The target is a stress-response A/B barrel domain-containing protein from Dickeya.

Target sequence: MLFTFKNPYNWSSPAALEAEEITRSHPLHISEIRGWGCGRNITDRAVAADFVVLGMFDTQQDVAAYLVHSNHQVGVEKWKAIAEWNVVDIDLNSDLSHTYGLLRSLGMAGNNCLEVVGD

Starting binder, a nanobody numbered sequentially along its chain: QVQLQESGGGLVQAGGSLRLSCTASGRTSGIDRMGWFRQAPGKDREFVAAIAWDDGSTDNAGSVKGRFTISRDNAKNTVYLQMNSLKPEDTAVYYCAAAVRPPGLPWFLEIYWGQGTQVTVSS

In silico complex, binder last:
Amino acid sequence: MLFTFKNPYNWSSPAALEAEEITRSHPLHISEIRGWGCGRNITDRAVAADFVVLGMFDTQQDVAAYLVHSNHQVGVEKWKAIAEWNVVDIDLNSDLSHTYGLLRSLGMAGNNCLEVVGD
Amino acid sequence: QVQLQESGGGLVQAGGSLRLSCTASGRTSGIDRMGWFRQAPGKDREFVAAIAWDDGSTDNAGSVKGRFTISRDNAKNTVYLQMNSLKPEDTAVYYCAAAVRPPGLPWFLEIYWGQGTQVTVSS
């Protein structure tokens, strides 16, 4: 997921800090989450989003359970007030160790991919 | 990979106590935090407690606050759950979980699970 702040919100806004904290805590409350990464934008590029979330799940059913989970919905309500977002859900190769190695290889090659397309 | 081994489950009367242990082995250098979840029959797995590996800060579910205490021994890669004042509704399979930062991906958490240990609280 890629979040872009609506005016006048930014990382100095208390609402943005609250939304970030709730999102970073989701793995503590949502057992379907198998992997989780978050990060703020570090550049001033015009096309850059402000925040990224990468979630990994075993099945599409686990994604569906995550989407309706009450802890996730609290995060959705916080972000809805301050940002717009885009999402892509991809089917990675089912070999988790292969997928894990691929993420590292992309980082080592200097790629800016925040979600990896398997295969 | 990280392997988690739970112990200490069993049968106890209401009002009693149990202590669960979970030891992490394998690639343990990246452990960010460890914790416990539980699953009662026919219910979803729910969060119980977690402890941050660095500073020892804890988080407990409201339903167990004041009754359960999580602690750690970093040298042994072990987390403990002290369960006091047990109630029949605490009956569940208790799962150890670890959030681990893979080498080269310090911004990412990979979640590992134990096989679970049964806790049964009789009325």
């Amino acid at each position: 997921m890629l979040f872009t702040f609506k005016n006048p919100y930014n990382w100095s806004s208390p609402a943005a800090l609250e939304a970030e904290e709730i999102t970073r805590s989701h793995p503590l409350h949502i057992s379907e989450i198998r992997g989780w990464g978050c990060g703020r934008n570090i550049t001033d590029r015009a096309v850059a989003a402000d925040f990224v979330v990468l979630g990994m799940f075993d099945t599409q059913q686990d994604v569906a359970a995550y989407l309706v989970h009450s802890n996730h919905q609290v995060g959705v309500e916080k972000w809805k007030a301050i940002a717009e977002w885009n999402v892509v859900d991809i089917d990675l190769n089912s070999d988790l160790s292969h997928t894990y190695g691929l993420l590292r290889s992309l980082g080592m090659a200097g790629n800016n991919c925040l979600e990896v397309v398997g295969d | 990979q990280v392997q988690l081994q739970e112990s200490g489950g069993g049968l106890v009367q209401a009002g009693g106590s149990l202590r669960l242990s979970c030891t992490a082995s394998g690639r343990t250098s990246g452990i960010d935090r460890m914790g416990w979840f539980r699953q009662a029959p026919g219910k979803d797995r729910e969060f119980v407690a977690a402890i941050a590996w660095d500073d020892g800060s804890t988080d407990n579910a409201g339903s167990v606050k004041g009754r359960f205490t999580i602690s750690r021994d970093n040298a042994k890669n072990t987390v403990y759950l002290q369960m006091n004042s047990l109630k029949p509704e605490d009956t569940a399979v208790y799962y150890c979980a670890a959030a681990v930062r893979p080498p080269g991906l310090p911004w990412f958490l990979e979640i590992y699970w134990g096989q679970g240990t049964q806790v049964t609280v009789s009325s």

All structures and binding outcomes described here are computed, and none has been measured.

Binder Leu105, in CDR3, only grazes target Arg104. Does L105N compromise binding relative to the starting design, which serves as the reference?

Prediction: No, it roughly matches it. Asn105 rests against target Gly107 and hydrogen-bonds to its backbone, while binder Trp107 picks up target Cys38. These contacts bring no clear benefit, perhaps because the hydrogen bond merely replaces one with water. The reference keeps Leu105.

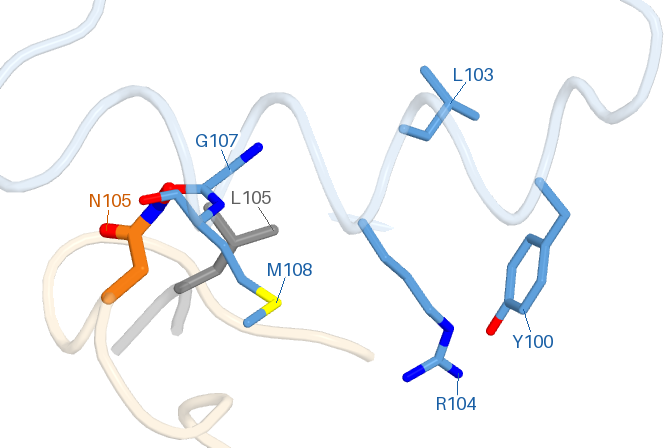
L105N, with the old side chain in gray, the new one in orange, and target residues including Arg104 and Gly107 in blue. Dashes in these pictures mark polar contacts in a single prediction; some don't hold up in repeat predictions, and the text doesn't count them.

Binder Phe108, in CDR3, lies against the target's strand residues Gly35, Trp36, Gly37, Leu54 and Met56. Is the F108V variant expected to keep, gain or lose binding?

Prediction: It is likely to lose binding. The variant cannot be placed reliably on the target. Glycines leave room over a strand, and valine is probably too short to fill the space that the ring covers. Phe108 stays.

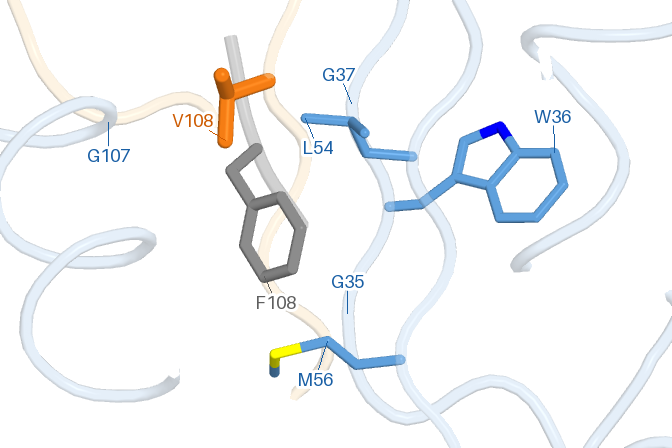
F108V beside target Gly35, Trp36, Gly37, Leu54 and Met56.

What happens to affinity when F108D puts an aspartate in place of that same binder ring on the target's strands?

Prediction: Affinity falls. No dependable binding arrangement emerges. A small, charged side chain would presumably pay to shed its water against this largely nonpolar patch and get little in return. The mutation is dropped.

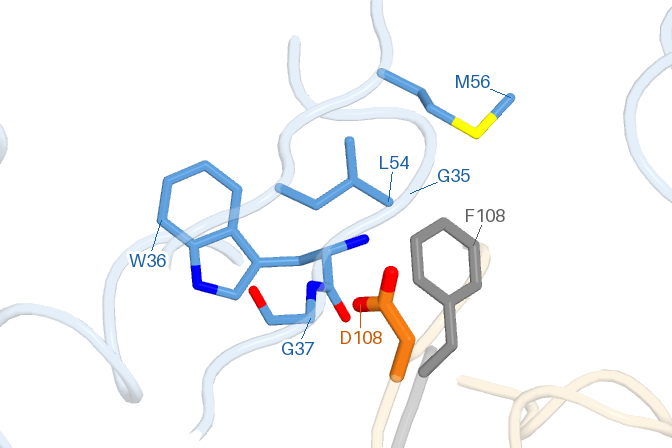
F108D laid onto the earlier design's pose, with target Gly35, Trp36, Gly37, Leu54 and Met56.

Binder Pro102 sits in CDR3 and makes no consistent contact with the target. What's the likely effect of P102A?

Prediction: Likely a gain in binding. Ala102 has no lasting contact either, but the binder shifts on the target. Binder Leu105 now meets target Leu106, and binder Phe108 also reaches target Met108. Proline restricts the backbone, so removing it may let the loop settle more comfortably. This variant becomes the reference.

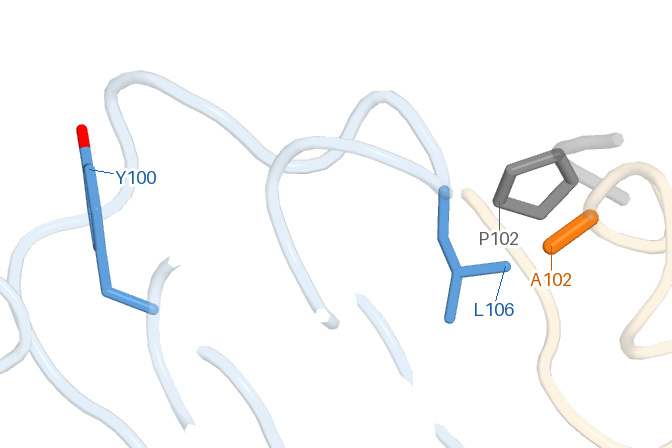
P102A with target Tyr100 and Leu106.

In CDR3, Leu105 contacts target Leu106, Phe108 covers the strand patch, and Glu110 brushes target Arg34, Gly107 and Met108. What is the combined impact of L105I, F108G and E110R on binding strength?

Prediction: Binding strength decreases sharply. The binder's position becomes uncertain. Deleting the ring is a plausible cause, but its effect cannot be separated from the charge reversal at 110 or the new branching at 105. None of these mutations is kept.

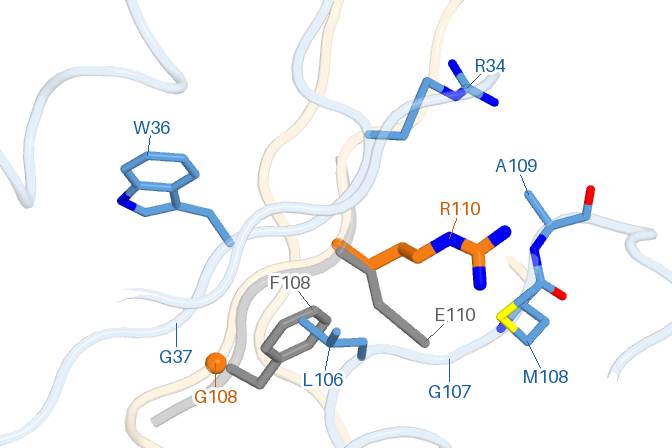
F108G and E110R near target Arg34, Trp36, Gly37 and Met108.

Does L105F, which enlarges the binder side chain resting on target Leu106, compromise binding relative to the reference?

Prediction: No, the two are about level. Phe105 leans on the same target leucine and finds no additional partner, which suggests that either hydrophobic side chain serves here. The reference is unchanged.

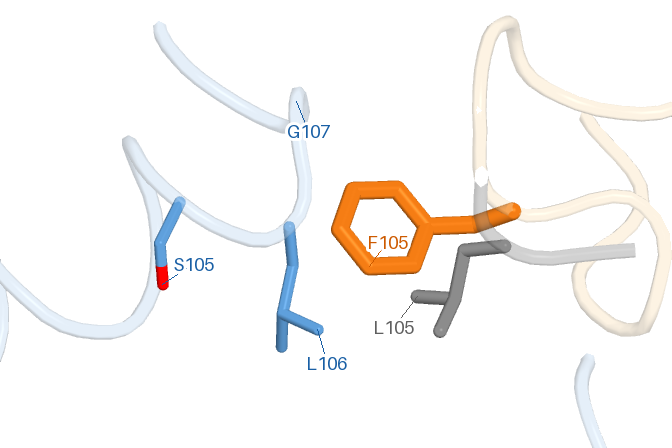
L105F beside target Ser105, Leu106 and Gly107.

Binder Ala50, in CDR2, touches Leu28 in a target loop. Binder Phe108 sits on the strands, and Glu110 skims target Arg34, Gly107 and Met108. Should a variant with A50K, F108A and E110N keep, gain or lose binding?

Prediction: It is likely to lose a great deal of binding. The modelled complex is too uncertain to read contacts from. Alanine probably leaves the strand patch uncovered, and a long, charged lysine may sit poorly beside target Leu28. Losing the charge at 110 could also contribute. The whole set is discarded.

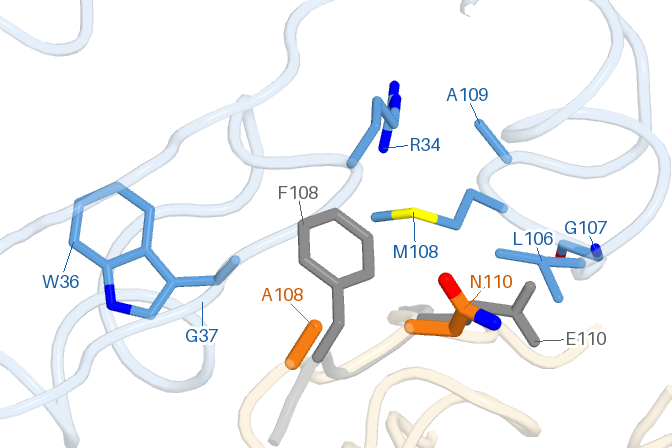
F108A and E110N near target Arg34, Trp36, Gly37 and Gly107.

Binder Arg33, in CDR1, lies against target Leu28. What happens to affinity when R33V is introduced?

Prediction: Affinity falls steeply. The variant finds no convincing placement. Arginine has a long hydrocarbon stem that can nestle against a leucine, and a short side chain may lack that reach, although this contact alone hardly explains so large a loss. Arg33 is retained.

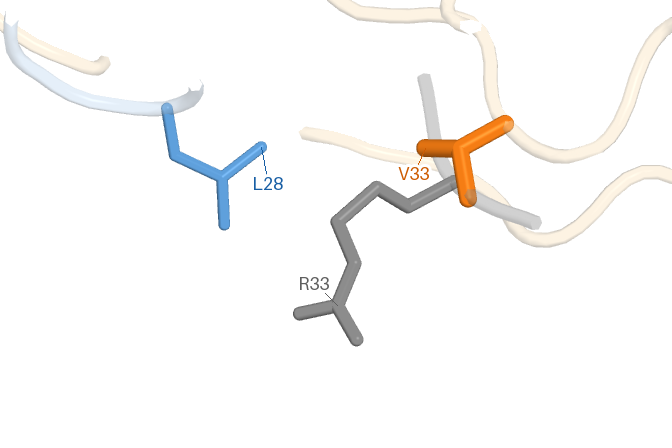
R33V with target Leu28.

Binder Leu109, in CDR3, forms a backbone-to-backbone hydrogen bond with target Trp36. What effect is L109V likely to have?

Prediction: Binding likely improves. Val109 preserves the hydrogen bond and also fits against Trp36. Valine branches at its beta carbon and favors an extended backbone, so it may steady the pairing with the target strand as well as adding contact. L109V joins P102A in the reference.

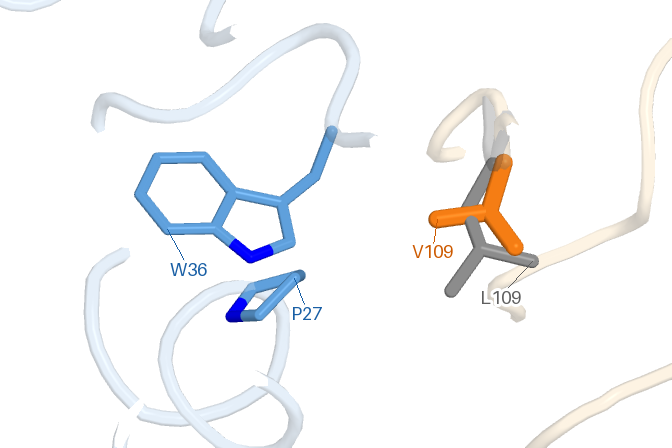
L109V with target Pro27 and Trp36.

Binder Phe108 still covers target Gly35, Trp36, Gly37, Leu54 and Met56. How does F108Y affect binding strength?

Prediction: Binding strength is essentially unaffected. Tyr108 keeps all those partners and adds target Met108. The shared aromatic ring appears to do the work, with the hydroxyl tolerated but offering no clear advantage. The reference keeps phenylalanine.

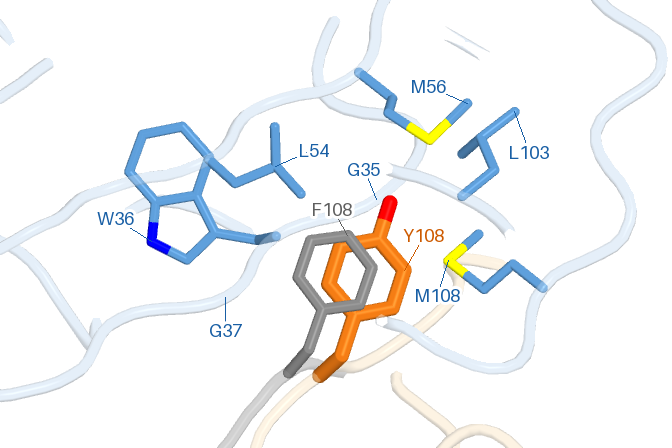
F108Y among target Gly35, Trp36, Gly37, Leu54, Met56 and Met108.

Does F108M, which exchanges the binder's ring on that strand patch for a flexible nonpolar chain, compromise binding?

Prediction: Yes, it does. Binder Met108 contacts the target's Trp36, Gly37, Leu54 and Met108, but misses Gly35 and Met56. Hydrophobic character alone seems insufficient: the broad, flat face common to phenylalanine and tyrosine probably fits this surface better. The mutation is set aside.

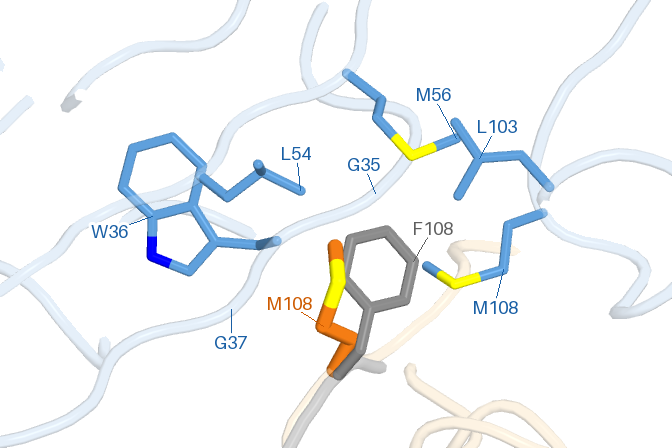
F108M among target Gly35, Trp36, Gly37, Leu54 and Met56.

Binder Trp107 rests on target Gly37, Cys38 and Leu54. Next to it, Phe108 covers the strand patch and Val109 pairs with target Trp36. Is a variant carrying W107F, F108I and V109T expected to keep, gain or lose binding?

Prediction: A large loss is likely. No trustworthy arrangement of the complex is found. Shrinking one aromatic side chain, removing another and making valine's position more polar may together undermine this stretch of CDR3, though each mutation's share is unknown. The reference stands.

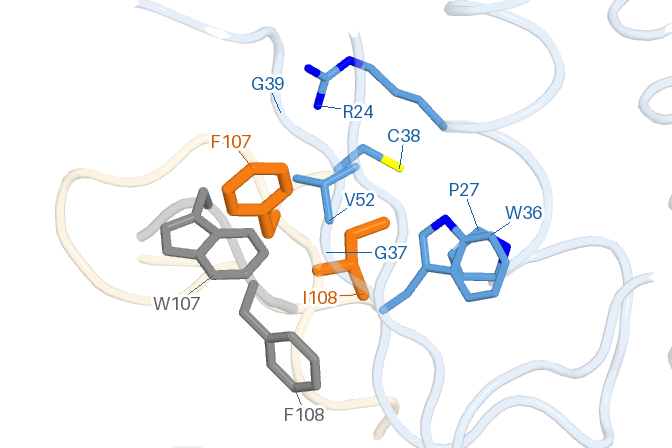
F108I and W107F laid onto the earlier design's pose, near target Trp36, Gly37 and Cys38.

Binder Glu110 makes only glancing contact with target Arg34 and Gly107. What happens to affinity with E110Y?

Prediction: Affinity drops greatly. The variant has no well-defined position on the target, and such light contacts do not account for the loss. Glutamate's negative charge may complement nearby target arginines, or tyrosine may be too bulky beside the paired backbones. Glu110 remains.

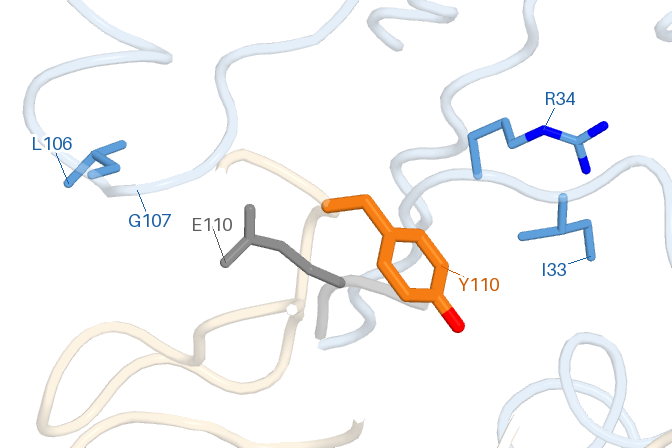
E110Y with target Ile33, Arg34, Leu106 and Gly107.

In CDR2, Ala50 touches target Leu28, while Asp55 has no regular target partner. In CDR3, Leu105 contacts target Leu106. What's the likely effect of A50N, D55G and L105F together?

Prediction: Likely a gain in binding. Asn50 stays against target Leu28 and adds a hydrogen bond to its backbone, although binder Phe47 loses touch with that leucine. Gly55 makes no consistent contact, and Phe105 rests on target Ser105. The hydrogen bond is an appealing explanation, since L105F alone changes little in an earlier reference, but no variant isolates A50N or D55G. All three mutations enter the reference.

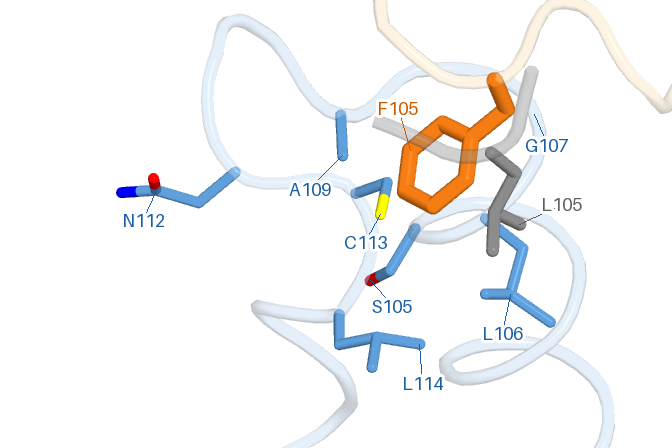
L105F near target Ser105, Leu106, Gly107 and Asn112.

Binder Arg33 contacts target Leu28, Trp107 lies on target Gly37 and Leu54, and Phe108 spans the strand patch. What impact do R33G, W107Y and F108L have on binding strength?

Prediction: Binding strength decreases. Gly33 scarcely reaches target Leu28, which binder Ile111 also lets go, and Leu108 only grazes target Trp36 and Gly37. Tyr107 gains a backbone-to-backbone hydrogen bond with target Cys38, apparently too little to offset thinner packing on both the loop and the strands. These mutations are not adopted.

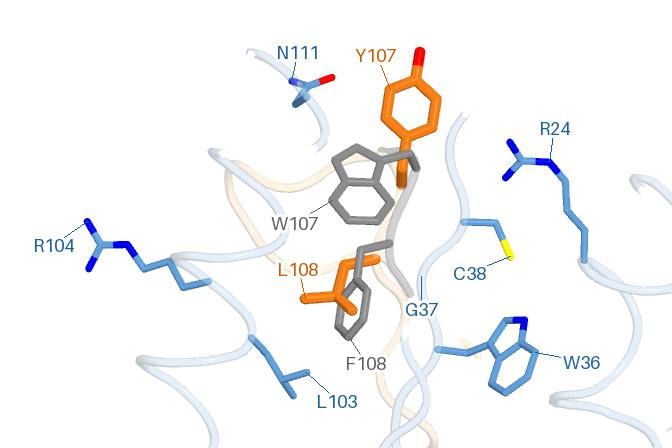
F108L and W107Y beside target Trp36, Gly37 and Cys38.

The best design overall carries A50N, D55G, P102A, L105F and L109V. It is predicted to bind far better than the starting nanobody, with moderate confidence in its modelled interface.

Final sequence: QVQLQESGGGLVQAGGSLRLSCTASGRTSGIDRMGWFRQAPGKDREFVANIAWDGGSTDNAGSVKGRFTISRDNAKNTVYLQMNSLKPEDTAVYYCAAAVRAPGFPWFVEIYWGQGTQVTVSS

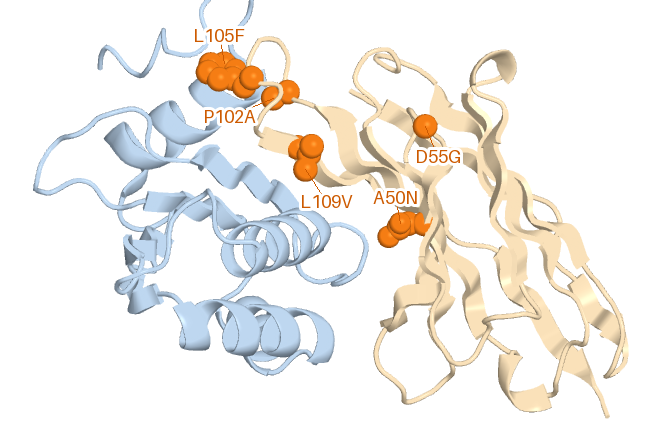
The whole final complex, with the target in pale blue, the binder in pale orange and the side chains that differ from the start as orange spheres.

The predictions favor a binder that engages both the target's strands and its loop around Leu28. On the strands, binder position 108 needs an aromatic ring, either phenylalanine or tyrosine, over target Gly35, Trp36, Gly37, Leu54 and Met56. Binder Trp107 lies alongside, though it is never mutated alone. Binder Val109 and Ile111 pair their backbones with target Trp36 and Arg34, respectively, and valine is preferred to leucine at 109. Glu110 is worth keeping, and in the final model it forms a salt bridge with target Arg104. Elsewhere in CDR3, alanine is favored over proline at 102, while 105 accepts leucine, asparagine or phenylalanine.

At the loop, the favored design surrounds target Leu28 with binder Arg33, Phe37, Asn50, Ala99 and Ile111, the asparagine supplying a hydrogen bond to the backbone. Binder Phe47 and Asp59 engage target His29, and the framework's Phe37, Arg45 and Trp113 meet target Ser31.

The predictions argue against small, charged or nonaromatic side chains at binder position 108, against shortening Arg33, and against tyrosine in place of Glu110.